The target is a YCII-related domain-containing protein from a Chloroflexota bacterium.

Target sequence: MPRFLVTYHGSNMPHDAESMAKARDAFMHWAGKTGAALLDPGAPIGATRTISSKGARDGLADGPFNGWSVIEADDLDAAAKLLGDHPFIGRGGALQINEPAAI

Starting binder: MREEILKEAEKIAKEYEEIKDYMSETERELMERYIEAIKNGDPDPYEALAKAQWILGAALVRYRRAQQ

Folding the sequences together gives this model.
């Protein structure tokens, strides 16, 4: 079954403890429904450094990048359906679904 | 330092001790750093809280799968 790298992009994270606890609970509910299709629950992004022809600098190359996960789905449409009620979207974030090229 | 976020740090620290066997050594080190940052009011305690919540959520998923 194909695997998809899911990347998380949001700039308006909640700034209070209660909202953060509710977000974790919502994630656990979604993860329970998703089951084994959530192959790797992933991790947040920690320290970053960007290397380019201009040299190296700390920080992201472009826009916010909050974390990643890995899912299994039959195709991109199935992946989008599975992720469509992910609570990160309800908090104003975006999930990018990245299908690695088969080579 | 807000009393509300310190209460959340205590909750996270308790949950961490209960589930840390389902974390890598790197995840455990990060959790301890984030909990300490929240308690000290270091430059963005809400960012530390959000990252700690992610690591806890990932560990809880692994824990629940081990019970199946």

All structures and outcomes here are computed predictions, and none has been tested in the lab.

## Round 1: Position 51

What happens when the binder's Lys51, in helix 3, changes to Glu?

Prediction: Binding is weaker. Both side chains lie against the target's Pro44, but only Lys hydrogen bonds to the backbone of neighboring Ile45. Glu has no donor to offer a backbone carbonyl, which may explain the loss.

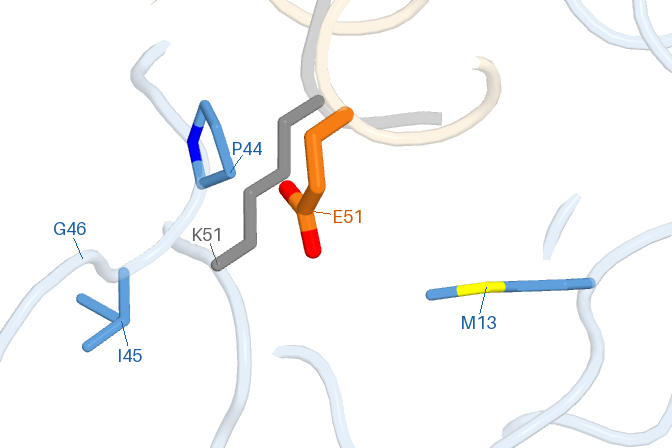
Lys51 to Glu beside target Pro44 and Ile45, with the old side chain gray, the new one orange and target residues blue. These views use one predicted model apiece and draw its polar contacts as dashes; only those that persist from model to model count as bonds in the text.

## Round 2: Position 51 again

And Lys51 to Asn?

Prediction: This also weakens binding. The contact with target Pro44 survives, but the bond to Ile45 disappears again. Asn can donate hydrogen bonds, so it probably lacks the reach.

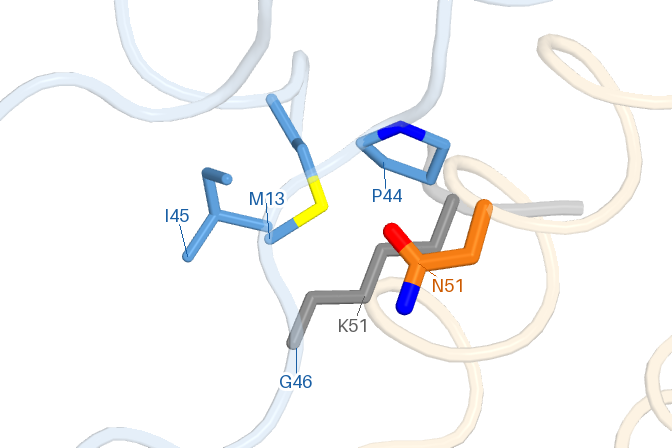
Lys51 to Asn near target Pro44 and Ile45.

## Round 3: Positions 8 and 54

How do Glu8 to Val and Trp54 to Leu fare together?

Prediction: Binding is far weaker, and the binder's placement becomes uncertain. In the parent, Glu8 in helix 1 touches target Ala17, while Trp54 in helix 3 spans target Tyr8, Ala43, Pro44 and Gly67. Losing that broad ring is a plausible cause, though either replacement could contribute.

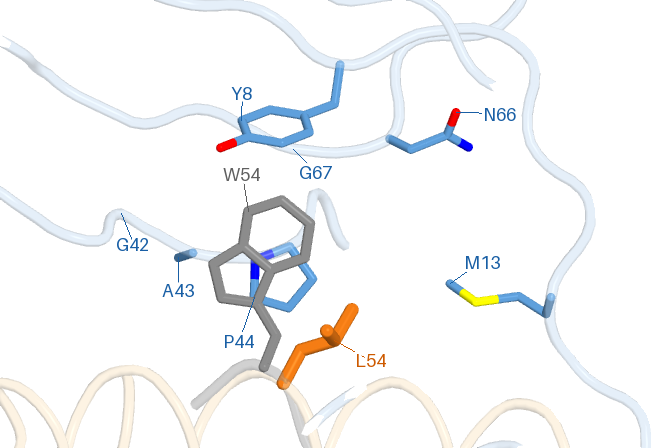
Trp54 to Leu among target Tyr8, Ala43, Pro44 and Gly67.

## Round 4: Position 15

What does Glu15 to Asp do in helix 1?

Prediction: Binding is essentially unchanged. The shorter acid still forms a salt bridge with the target's Arg24. The starting design remains the parent.

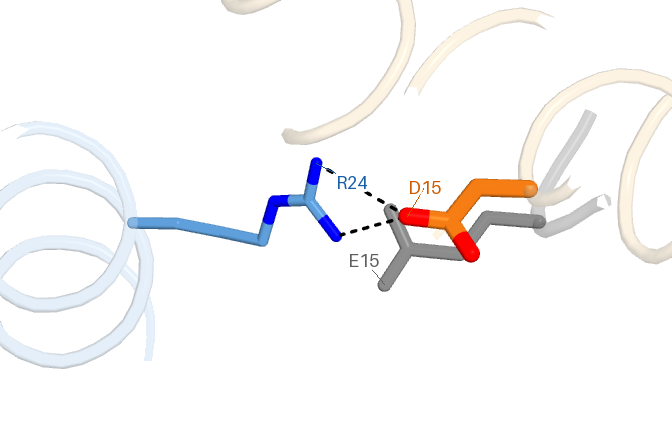
Glu15 to Asp beside target Arg24.

## Round 5: Position 54

What about Trp54 to Val?

Prediction: Binding weakens. Val keeps the target's Pro44 but gives up Tyr8, Ala43 and Gly67. New contacts from binder Val61 and Arg62 do not compensate, suggesting that this site needs a large side chain.

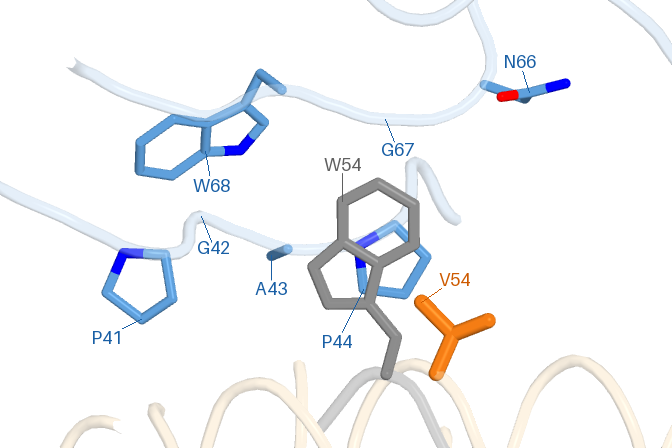
Trp54 to Val near target Ala43, Pro44 and Gly67.

## Round 6: Position 50

How does Ala50 to Tyr, in helix 3, affect binding?

Prediction: Binding is stronger, and this becomes the parent. Ala only grazes the target's Met20, whereas Tyr rests against Met13, Pro14 and Met20. The ring appears to cover a nonpolar patch that a methyl group leaves open.

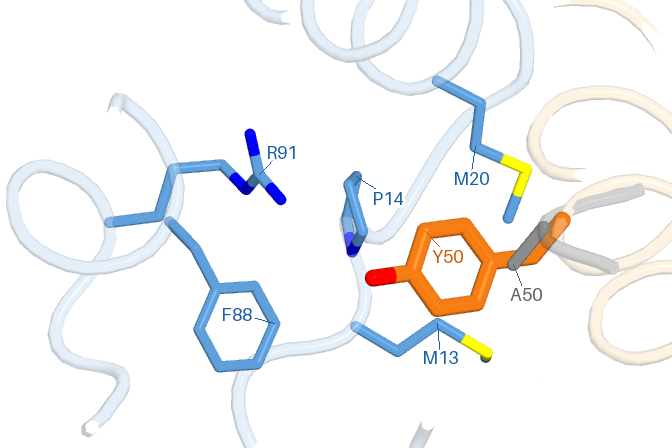
Ala50 to Tyr among target Met13, Pro14 and Met20.

## Round 7: Position 15 again

What does Glu15 to Asp do with Tyr50 present?

Prediction: This time binding is weaker. The salt bridge to target Arg24 persists, but Tyr50 loses target Pro14 and Met20. Perhaps the shorter acid shifts the binder at the ring's expense.

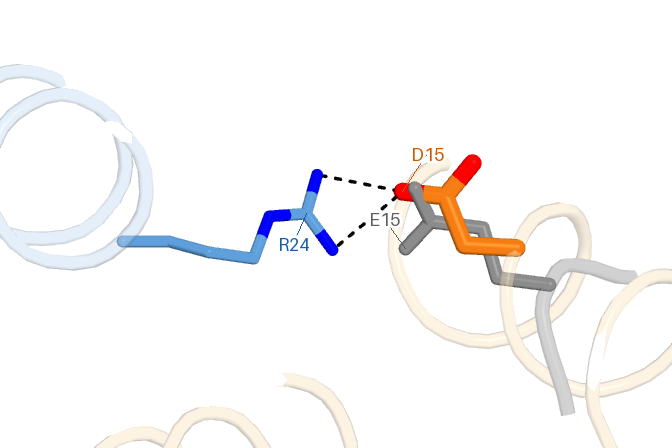
Glu15 to Asp next to target Arg24.

## Round 8: Position 46

What follows from Tyr46 to Glu, early in helix 3?

Prediction: Binding strengthens, making this the new parent. Tyr sits against the target's Met20, while Glu merely brushes Met13, His15 and Met20. The contacts do not explain the gain, although acidic residues generally suit the start of a helix.

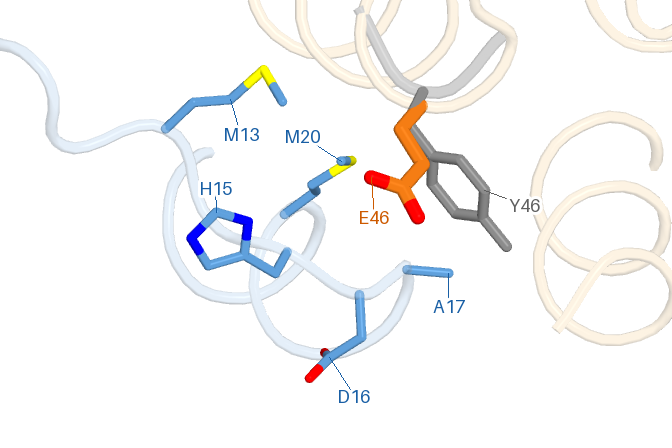
Tyr46 to Glu near target Met13, His15 and Met20.

## Round 9: Positions 50 and 62

How about Tyr50 to Asn with Arg62 to Asp?

Prediction: Binding is much weaker, with no reliable binding arrangement. The parent's Tyr50 covers its patch and hydrogen bonds to target Arg91. Arg62, in helix 3, pairs with target Asp40 and contacts Pro41 and Gly42. Lost ring packing or repulsion between acids could each be responsible.

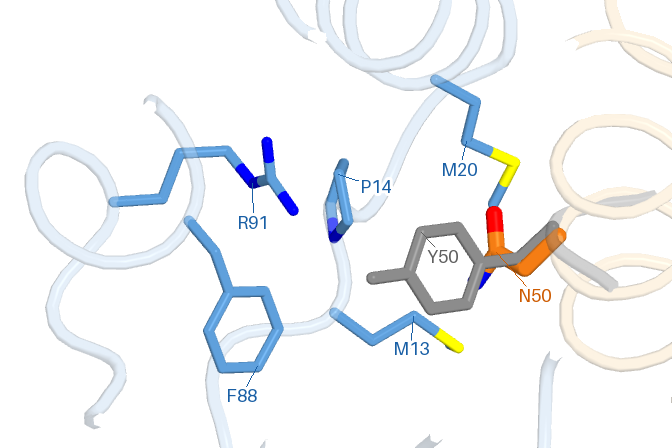
Tyr50 to Asn near target Met13, Pro14, Met20 and Arg91, with the variant overlaid on the parent's pose.

## Round 10: Position 46 again

What is the effect of Glu46 to Pro?

Prediction: Weaker binding results. Pro still skims the target's Met13 and Met20, but the light touch on His15 goes, as does Tyr50's bond to target Arg91. Its rigid backbone may disturb the neighboring turn of helix.

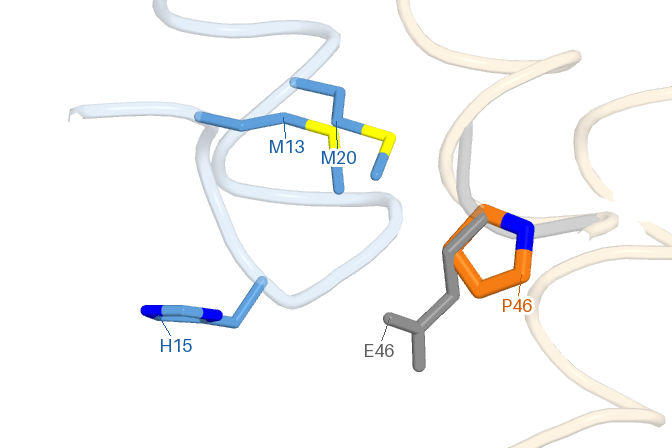
Glu46 to Pro near target Met13, His15 and Met20.

## Round 11: Positions 47 and 62

What do Glu47 to Gln and Arg62 to Met do in helix 3?

Prediction: The pair binds more strongly and is carried forward. Gln47 settles against the target's Met13, which Glu hardly reaches. Met62 keeps target Pro41 but gives up the Asp40 salt bridge and the hydrogen bond to Gly42's backbone. Uncharged side chains may suit these nonpolar neighbors, but neither replacement can be credited alone.

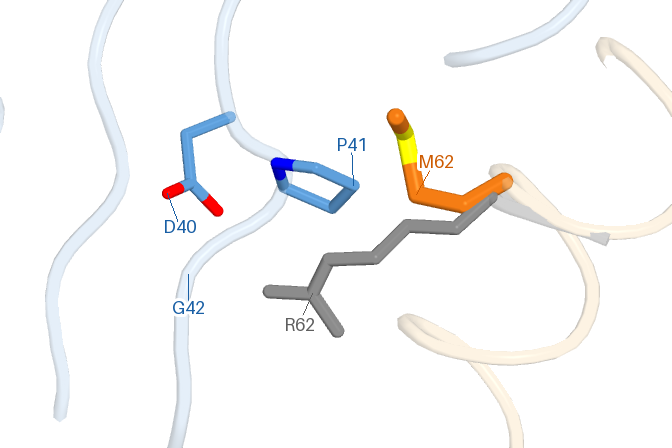
Arg62 to Met beside target Asp40, Pro41 and Gly42.

## Round 12: Positions 49 and 60

How does helix 3 respond to Leu49 to Phe with Leu60 to Ala?

Prediction: Binding falls sharply, and no dependable pose emerges. In the parent, Leu49 meets target Ala17 and Met20, and Leu60 meets Met28. Phe might crowd one site, or Ala might leave a gap at the other.

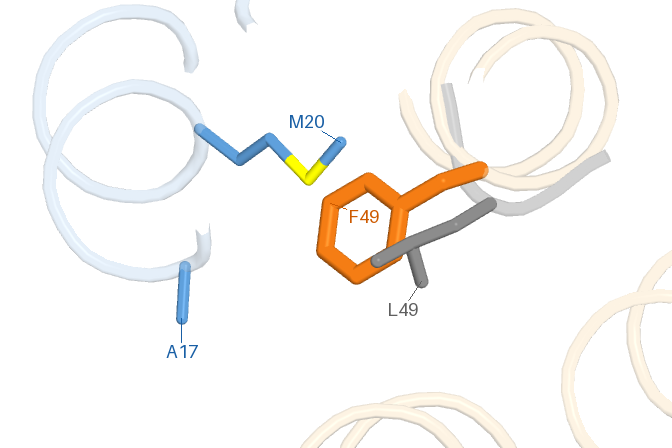
Leu49 to Phe beside target Ala17 and Met20.

## Round 13: Positions 53 and 55

What comes of Gln53 to Asp with Ile55 to Tyr, both in helix 3?

Prediction: Binding is far weaker. Asp53 trades Gln's hydrogen bond and packing with target Arg24 for a salt bridge, and touches Met20. Tyr55 keeps target Pro44 and adds Ala43. However, binder Ile5 and Leu49 lose target Ala17, and Tyr50 loses Met20, so the local gains may come with a poorer overall fit.

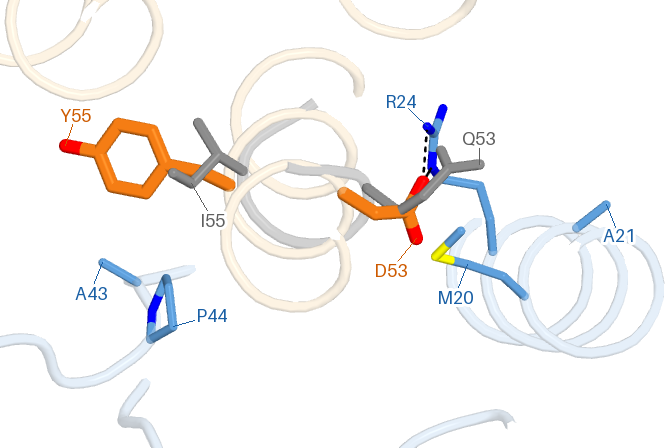
Gln53 to Asp and Ile55 to Tyr near target Met20, Arg24, Ala43 and Pro44.

## Round 14: Positions 4 and 8

What about Glu4 to Arg with Glu8 to Val, in helix 1?

Prediction: Binding weakens greatly. Glu4 lightly touches target Asp16 and Ala17, while Arg finds no lasting partner, even with that acid nearby. Val8 keeps Ala17, but binder Ile5 loses it, and Gln47 loses target Met13. These modest changes do not readily explain so large a drop.

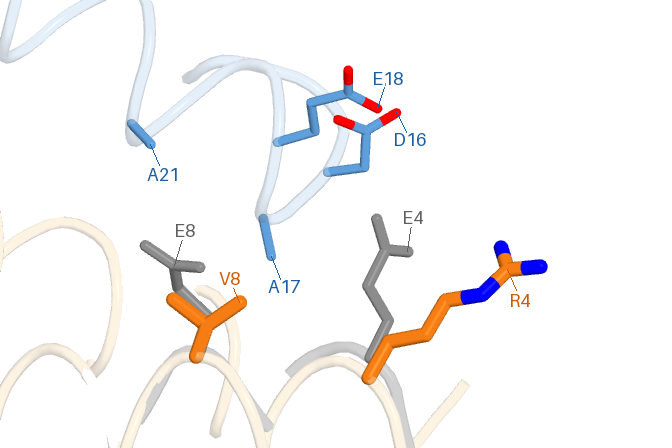
Glu4 to Arg and Glu8 to Val near target Asp16 and Ala17.

## Round 15: Positions 15 and 34

How do Glu15 to Ser and Tyr34 to Arg fare?

Prediction: The result is much weaker binding. Short, neutral Ser loses the salt bridge to target Arg24. Position 34, in helix 2, only skims target Gly46 with either residue. The missing bridge is a likely contributor, though Arg34 could also unsettle the binder's fold.

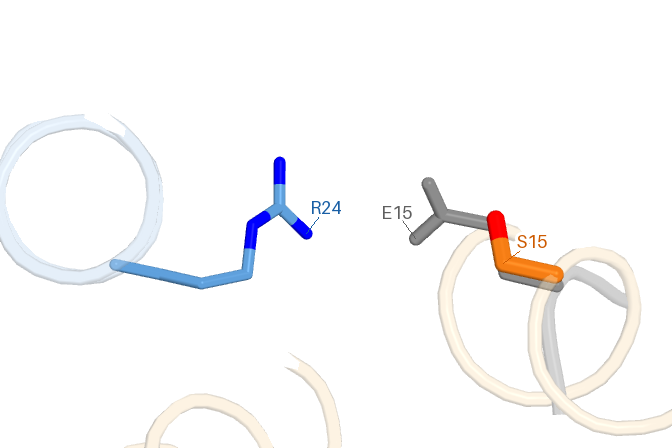
Glu15 to Ser near target Arg24.

## Round 16: Positions 4 and 50

What happens with Glu4 to Arg and Tyr50 to Ala?

Prediction: Binding is far weaker. Arg4 just grazes the target's Ala17. Ala50 keeps target Met20 but loses Met13 and Pro14. This fits the ring's benefit in round 6, although Arg4 may share the blame.

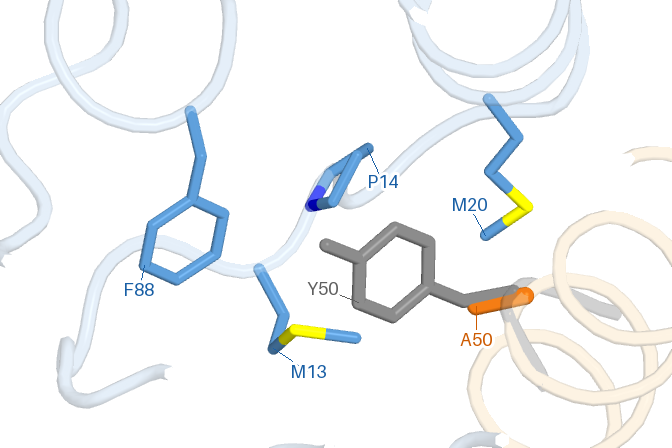
Tyr50 to Ala among target Met13, Pro14 and Met20.

## Round 17: Position 53

What does Gln53 to Val do?

Prediction: Binding drops steeply. Val still leans on the target's Arg24 but cannot hydrogen bond to it, and binder Ile5 and Leu49 again lose target Ala17. Since the Asp53 variant loses those contacts too, Gln's long, neutral, polar side chain may help seat the binder.

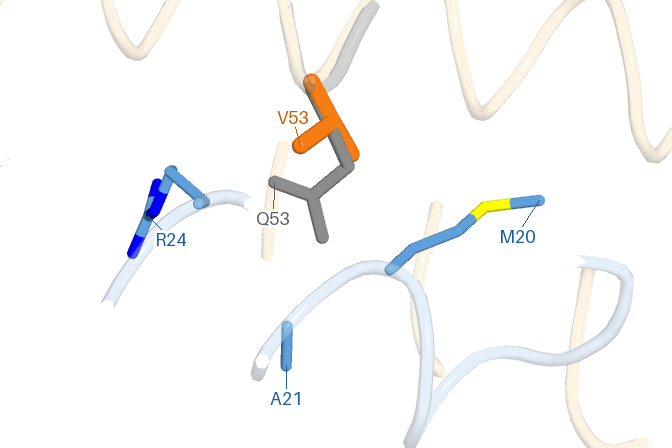
Gln53 to Val beside target Met20 and Arg24.

## What this target wants

The best design comes from round 11 and carries Tyr46 to Glu, Glu47 to Gln, Ala50 to Tyr and Arg62 to Met. Its predicted binding is far stronger than the starting design's, and its interface is modelled with confidence.

Final binder: MREEILKEAEKIAKEYEEIKDYMSETERELMERYIEAIKNGDPDPEQALYKAQWILGAALVMYRRAQQ

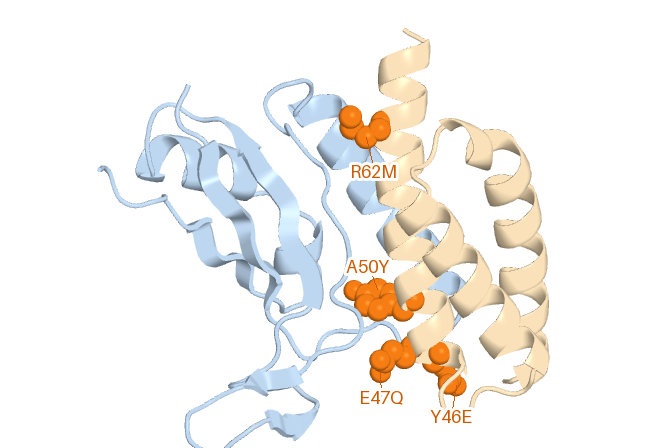
The final complex, with the target pale blue, the binder pale orange and side chains that differ from the start as orange spheres.

The predictions favor an interface carried by helix 3 and built around large aromatic side chains. Tyr50 covers the target's Met13, Pro14 and Met20, while Trp54 reaches target Tyr8, Ala43, Pro44, Asn66, Gly67 and Phe88. Binder Leu49, Ile55, Ala58, Leu60 and Val61 extend the nonpolar surface, though none is tested alone.

The favored polar groups have reach: Lys51 for the backbone of target Ile45, and Glu15 and Gln53 for target Arg24. Binder Arg65, never replaced, bonds to the backbone of target Gly35 and Leu38. At the edges, Glu is preferred to Tyr or Pro at position 46, and uncharged Gln47 and Met62 are favored as a pair.

The predictions argue against shrinking either aromatic, shortening positions 15, 51 or 53, and combinations containing Arg4 or Val8. They also caution against prizing a salt bridge for its own sake: modelled binding weakens in a variant that gains one at position 53 and strengthens in a variant that loses one at position 62.